The target was a thiamine-binding protein domain-containing protein from Actinomycetota.

Target sequence: MARLDFTVEPFHEGRPGAHVTAPVDALSERGVEVDFGAFGTSCEIDPDALPEAIADVVRAAFANGATRLTIEVAGGDGESA

Starting antibody Fv, with VH and VL each numbered sequentially: VH: QVQLQESGPGLVKPSETLSLTCTVSGFSVSEISVHWVRQAPGKGLEWLGVIYYIGNTNYNTPFTSRLTISVDTSKNQFSLKLSSVTAADTAVYYCARDRRLGLRHWGQGTLVTVSS VL: EIVLTQSPDFQSVTPKEKVTITCRASQSVDVFLHWYQQKPDQSPKLLIKHASELESGIPSRFSGSGSGTDFTLTINSLEAEDAATYYCQQSLSNPWTFGQGTKLEIK

Here is the predicted structure of the unmutated complex.
Amino acid sequence: MARLDFTVEPFHEGRPGAHVTAPVDALSERGVEVDFGAFGTSCEIDPDALPEAIADVVRAAFANGATRLTIEVAGGDGESA
Amino acid sequence: QVQLQESGPGLVKPSETLSLTCTVSGFSVSEISVHWVRQAPGKGLEWLGVIYYIGNTNYNTPFTSRLTISVDTSKNQFSLKLSSVTAADTAVYYCARDRRLGLRHWGQGTLVTVSS
Amino acid sequence: EIVLTQSPDFQSVTPKEKVTITCRASQSVDVFLHWYQQKPDQSPKLLIKHASELESGIPSRFSGSGSGTDFTLTINSLEAEDAATYYCQQSLSNPWTFGQGTKLEIK
Repeated sequence: MARLDFTVEPFHEGRPGAHVTAPVDALSERGVEVDFGAFGTSCEIDPDALPEAIADVVRAAFANGATRLTIEVAGGDGESA
Repeated sequence: QVQLQESGPGLVKPSETLSLTCTVSGFSVSEISVHWVRQAPGKGLEWLGVIYYIGNTNYNTPFTSRLTISVDTSKNQFSLKLSSVTAADTAVYYCARDRRLGLRHWGQGTLVTVSS
Repeated sequence: EIVLTQSPDFQSVTPKEKVTITCRASQSVDVFLHWYQQKPDQSPKLLIKHASELESGIPSRFSGSGSGTDFTLTINSLEAEDAATYYCQQSLSNPWTFGQGTKLEIK
């Protein structure tokens, strides 16, 4: 599994707008559960699905008024083999 | 433009398998995730499970041994099978589409009665 | 599993009054809590998404609030057509869960 972390701006804890919730929903539609909090959203994704998941997050954020999206990915490095 | 419609036998005998289909129009089943929800007469809504558009499933804990949700892309349908049914499985069964914002599109529901 | 507990189970109300329905989650769902209306012999209808976002086509007398574990659906100035059963539902964690429902009747 690879780790995907992202933050969407602007962000107000307890009051996230659609640009923050839509990426989470997009991941949910792929069956991905997230850790959602003040420091961003974190999840684990099969490396083979990671490009499409990132694309969905990017599309959802900017379609809903995100001004900045920061993404960090950490590879699974073959741990799943 | 999204339409979902459940269909099934209406009556199923105890210990047998309940089989339902959800026919989709307006888009391809390979592009959507579908949830199954049921409602016993006079009772609340119970989430059964989901098939995600990437093909994997997740089932509510009480149903993990009895429930199968699948997709048939050639017929543009989703299917639900629930094995070893009892009277407690009598309910209206819904399929509903997940579209980023909870369950926005629901079928009309189909009643399944489990009776001898 | 996240349990959603609604209050009250049943309420008989007079038209034009304000109605408040609560939903309490057994653990935080942040804003991933949604509200549905179900009239007799109909499928559920989405009213409120993400705790407070009104679904398109839903009258402005409906509103939602809360985050975390405590949520409220409010109907300002109840109309006769609002007689229905209302459910909250969380989508943050599998399994997805619904509250037990709140039935509203008109006096």

All structures and binding outcomes here were computed, and none was measured.

The binder with VL S93R was predicted to bind more avidly than the starting design. The serine in CDR-L3 had only grazed target E33, whereas arginine formed a salt bridge with target D35 and hydrogen-bonded to the backbone of V34. Its reach and charge apparently outweighed the loss of a hydrogen bond between VL N94 and target E33. This variant became the parent.

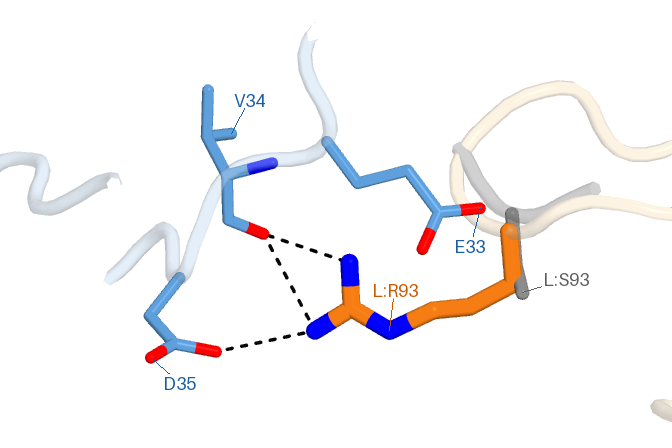
VL S93R beside target E33, V34 and D35, with the old side chain in gray, the new one in orange and target residues in blue. Here and below, any dashes link polar atoms that lie close in one sampled model; the text goes by what most predictions agree on, which may be fewer bonds.

With VH R100K + VL V31W + VL W96Q, predicted binding went down sharply. In the parent, VH R100 had rested against target D25, VL V31 against target P16, and VL W96 had skimmed target S28. The variant could not be placed reliably on the target, so no single substitution could be blamed, and none was kept.

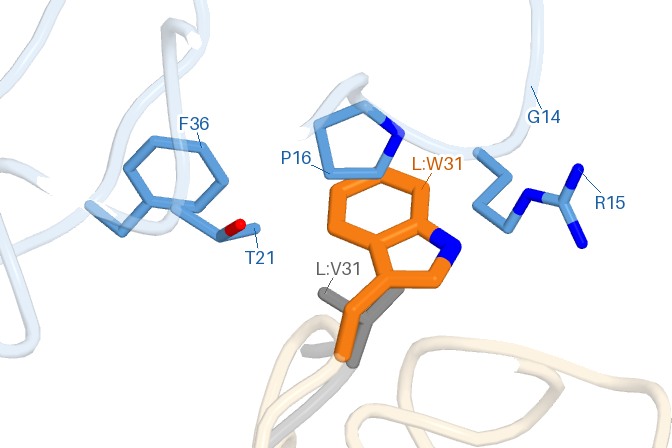
VL V31W with target G14, R15, P16, T21 and F36.

The VH S33T + I54T + D98Q variant's engagement with the target likely intensified greatly. In CDR-H3, D98 had held a negative charge close to target E29. Neutral glutamine lay against that glutamate and hydrogen-bonded to target D25 and S28. In CDR-H1, S33 had bonded to the backbone of target E29, while threonine both bonded to and packed against the residue. In CDR-H2, T54 touched target R30 as isoleucine had.

VH L101 also gained contact with target V24 and a backbone hydrogen bond to D25. Relief of charge repulsion was a plausible explanation, although the substitutions were never tested separately. All three went into the new parent.

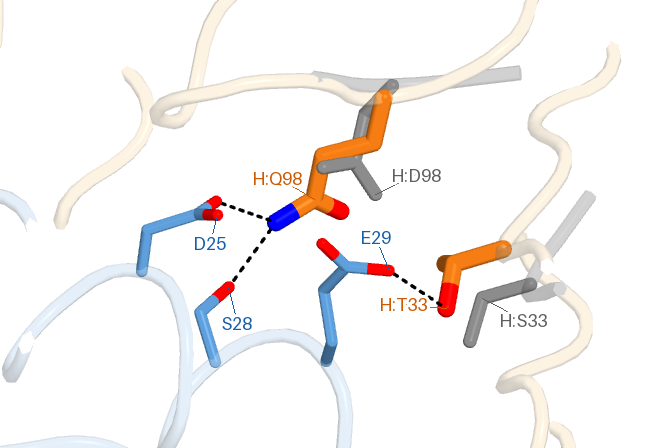
VH D98Q and S33T with target D25, S28 and E29.

The binder carrying VL F32W was expected to bind far less avidly than the parent. The CDR-L1 phenylalanine had sat against hydrophobic target V24 and F36. Tryptophan kept those partners, reached target T21 and hydrogen-bonded to D25, so the contacts did not explain the loss. The larger ring may have been hard to accommodate, and F32 stayed.

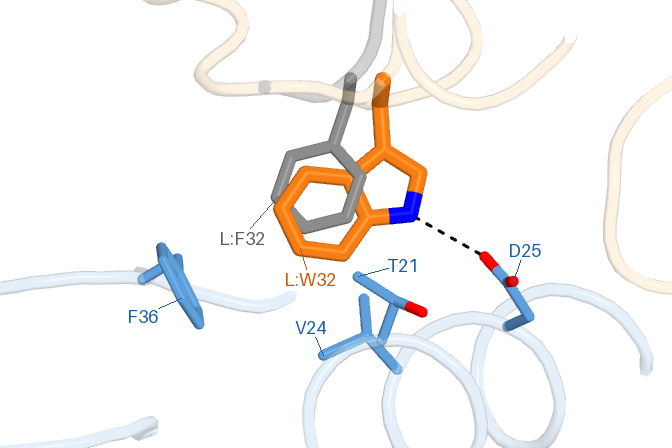
VL F32W with target T21, V24, D25 and F36.

When VH L101H was made, modelled binding went down. The CDR-H3 leucine had covered V24, D25 and S28 on the target helix, with its backbone bonded to D25. Histidine touched and hydrogen-bonded to D25 alone. VH R100 picked up contacts with target D25 and E29, but VH T33 and Y52 no longer packed against E29. A polar ring seemed a poorer match for this stretch of helix, and leucine was retained.

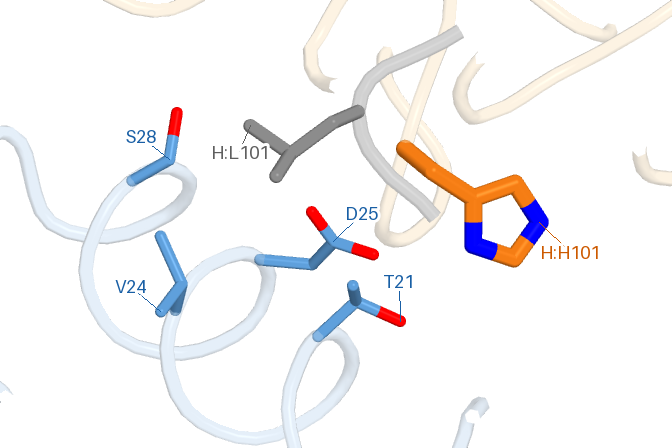
VH L101H with target T21, V24, D25 and S28.

The VL R93N variant's engagement likely faded steeply. Asparagine merely brushed target E33, giving up the salt bridge to D35 and the bond to the V34 backbone. VL N94 gained a hydrogen bond and packing with target E33, but these apparently could not make up for a shorter, uncharged neighbor. The parent kept R93.

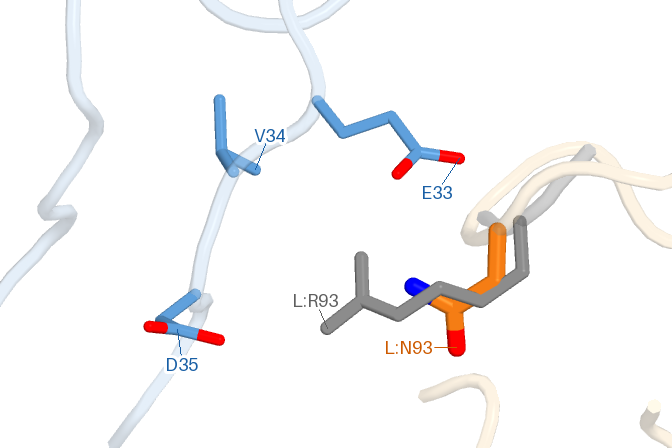
VL R93N with target E33, V34 and D35.

The binder with VL R93G was also predicted to bind far less avidly than the parent. With no side chain, glycine lost the links to target V34 and D35 and scarcely met E33. The backbone hydrogen bond from VH L101 to target D25 disappeared too, suggesting that the effect spread beyond CDR-L3. The substitution was dropped.

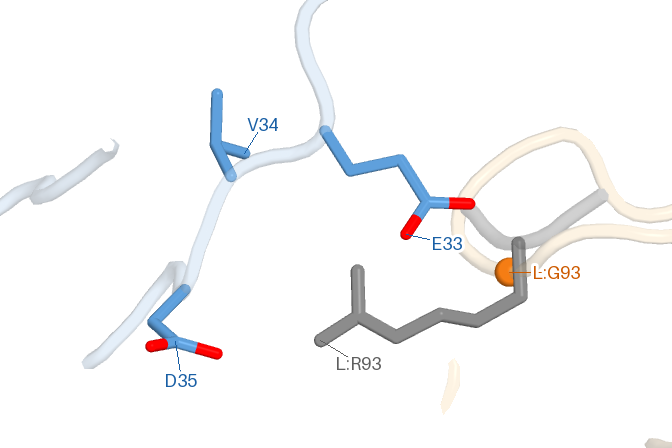
VL R93G with target E33, V34 and D35.

Making VH Y52E sent computed binding far down. The CDR-H2 tyrosine had spread across target S28, E29, R30 and G31, and with glutamate no dependable complex emerged. Removing a broad aromatic surface and putting a negative charge near target E29 could each have contributed. Y52 remained.

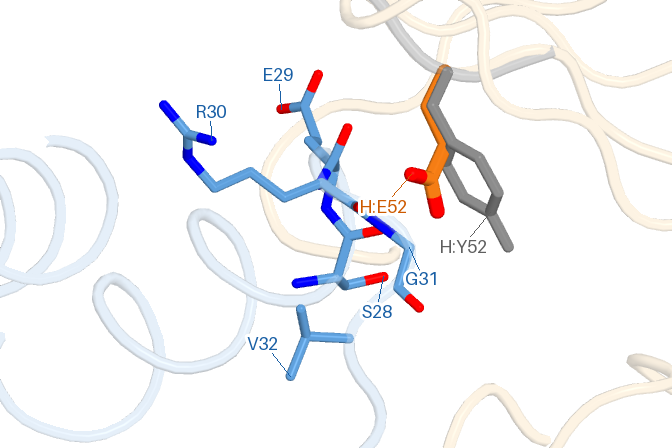
VH Y52E laid onto the parent's pose, with target S28, E29, R30, G31 and V32.

Engagement by the VH L101Y variant likely weakened greatly. Where leucine had fitted against target V24, D25 and S28, tyrosine made only glancing contact with D25. The binder shifted, and packing was lost from VH T33 and Y52 to target E29 and from VH T54 to target R30. Together with the histidine result, this suggested that the site had little room for a ring. Leucine stayed.

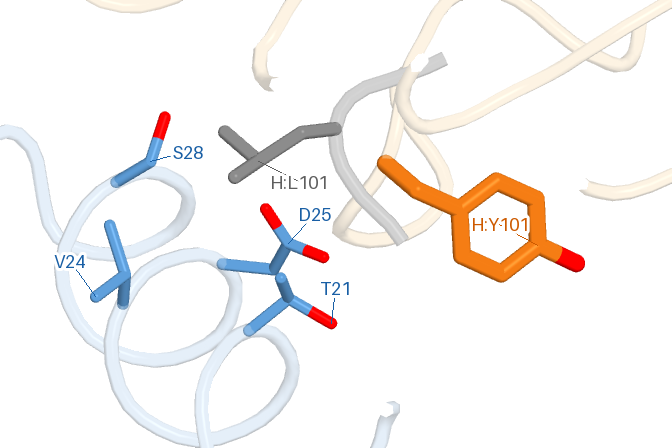
VH L101Y with target T21, V24, D25 and S28.

The binder with VL V31H was expected to bind much less avidly than the parent. Histidine preserved the CDR-L1 valine's contact with target P16 and added a hydrogen bond to the backbone of G14, leaving no obvious cause among the contacts. A compact nonpolar side chain may simply have suited the proline better. Valine was kept.

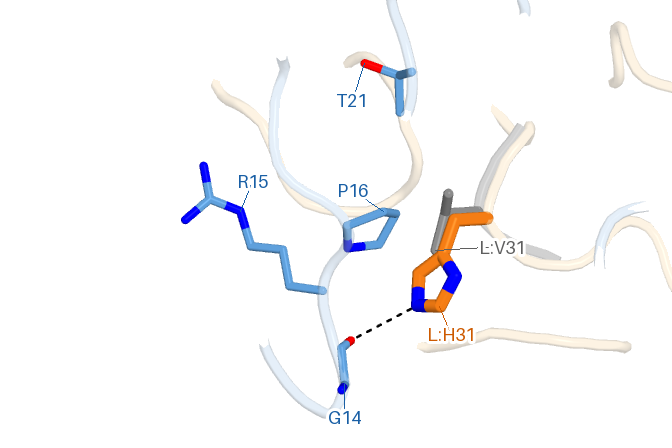
VL V31H with target G14, R15, P16 and T21.

With VH Y53L + VH R100Y + VL N94G, predicted binding stayed about where it was. VH Y53 had leaned on target E29 and R30 and hydrogen-bonded to target R30 and D56. Leucine retained only the E29 contact and added a backbone-to-backbone bond there. VH Y100 and VL G94 preserved the backbone bonds to target D25 and E33, respectively, which may be why such different side chains were tolerated. Offsetting effects were also possible, and the parent was unchanged.

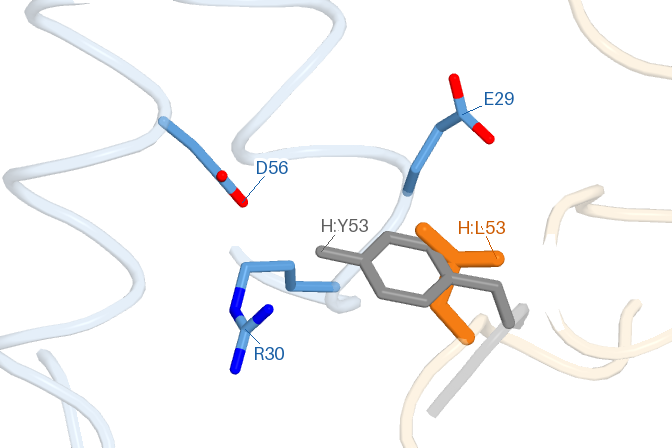
VH Y53L with target E29, R30 and D56.

The VL W96R variant's engagement likely fell away sharply. Old and new side chains alike hardly reached target S28, but VH T33 and Q98 lost their packing against target E29, and VH Y53 lost its bond to target D56. This CDR-L3 position commonly lies where VL meets VH, so tryptophan may have been supporting the VH loops. It was left in place.

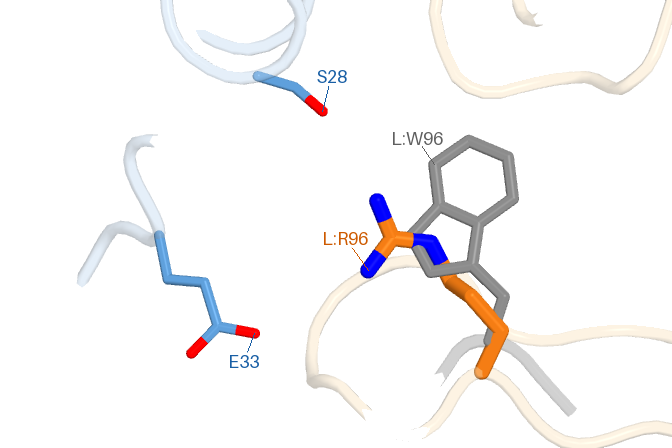
VL W96R with target S28 and E33.

The binder with VL R93S, a return to the starting residue, was predicted to bind far less avidly than the parent. Serine again only grazed target E33, and the bonds to V34 and D35 vanished. As with asparagine, renewed contacts between VL N94 and target E33 did not appear to compensate. R93 was retained.

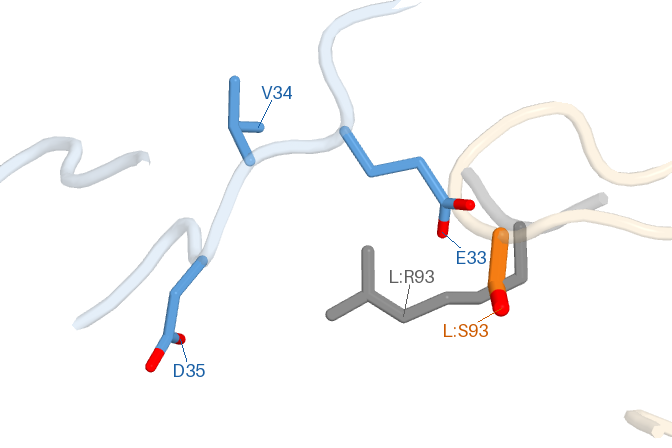
VL R93S with target E33, V34 and D35.

When VH Y53K was introduced, modelled binding went up. Lysine gave up tyrosine's contacts with target R30 and D56, stayed against E29 and formed a backbone-to-backbone hydrogen bond with it. Leucine had made the same contacts in a combined variant that brought no gain, so contacts alone did not account for the result. A positive charge near acidic target E29 and D56 may have helped, though no salt bridge was seen. This variant became the parent.

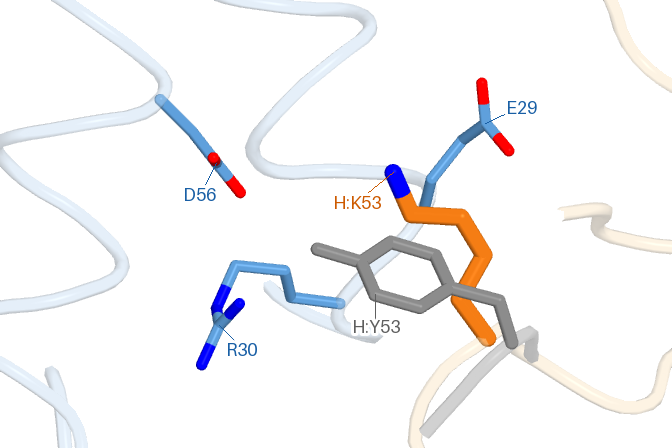
VH Y53K with target E29, R30 and D56.

The VH T33K + VH T54H + VL F32Y variant's engagement likely faded severely. In the parent, VH T33 had bonded to target E29, VH T54 had touched target R30, and VL F32 had lain against target V24 and F36. Every replacement was larger, so crowding was possible, but without a trustworthy model of the complex the cause remained open. None was carried forward.

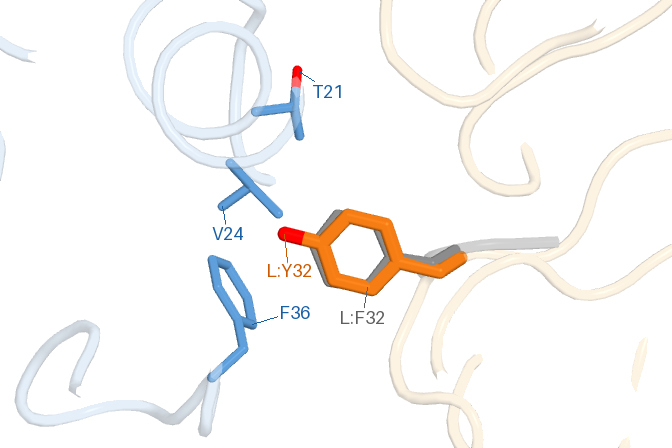
VL F32Y laid onto the parent's pose, with target T21, V24 and F36.

The binder with VL D30E was expected to bind about as avidly as the parent. Either acidic residue in CDR-L1 rested against target F36, and the extra methylene found no new partner. The parent kept D30.

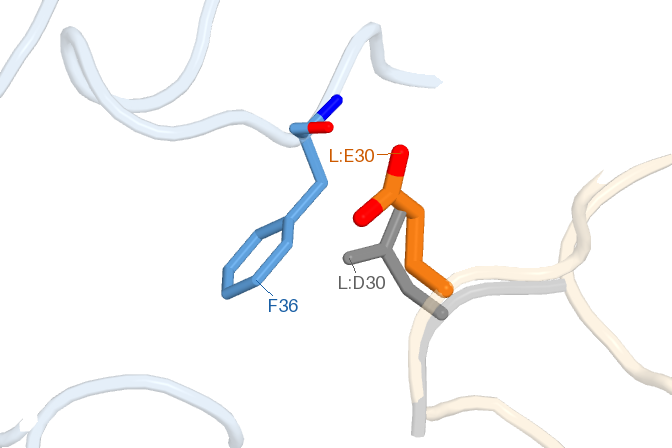
VL D30E with target F36.

The best design combined VH S33T + Y53K + I54T + D98Q with VL S93R. It was predicted to bind far better than the starting Fv, and its interface was modelled with confidence.

Final sequence: VH: QVQLQESGPGLVKPSETLSLTCTVSGFSVSEITVHWVRQAPGKGLEWLGVIYKTGNTNYNTPFTSRLTISVDTSKNQFSLKLSSVTAADTAVYYCARQRRLGLRHWGQGTLVTVSS VL: EIVLTQSPDFQSVTPKEKVTITCRASQSVDVFLHWYQQKPDQSPKLLIKHASELESGIPSRFSGSGSGTDFTLTINSLEAEDAATYYCQQSLRNPWTFGQGTKLEIK

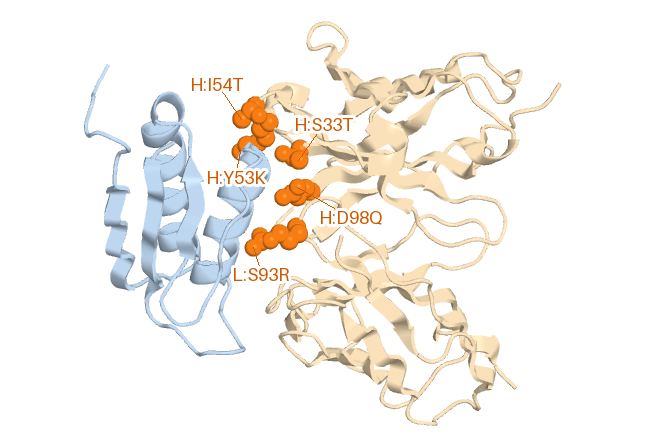
The whole final complex, with the target in pale blue, the binder in pale orange and side chains that differ from the start as orange spheres.

Overall, the predictions favored a binder that accommodated this target's acidic residues while fitting its small hydrophobic patches. The clearest preference was for a long, positive side chain at VL 93, where arginine reached target D35 and the V34 backbone, and serine, asparagine and glycine all fared far worse. Around target D25, S28, E29 and R30, the favored arrangement was neutral, polar VH Q98, T33 and T54, supported only as a group, along with positive VH K53.

For packing, the predictions favored aromatic VH Y52 across the end of the target helix, aliphatic VH L101 against target V24 and D25, compact VL V31 on target P16, and VL F32 on target V24 and F36. They also favored keeping VL W96 despite its slight direct contact. VH 100 and VL 94, which bonded through their backbones, looked more permissive, and VL 30 accepted either acid.

The predictions argued against negative charge near target E29, rings at VH 101, and bulkier residues at VL 31 and 32, even when the larger side chain offered a new hydrogen bond.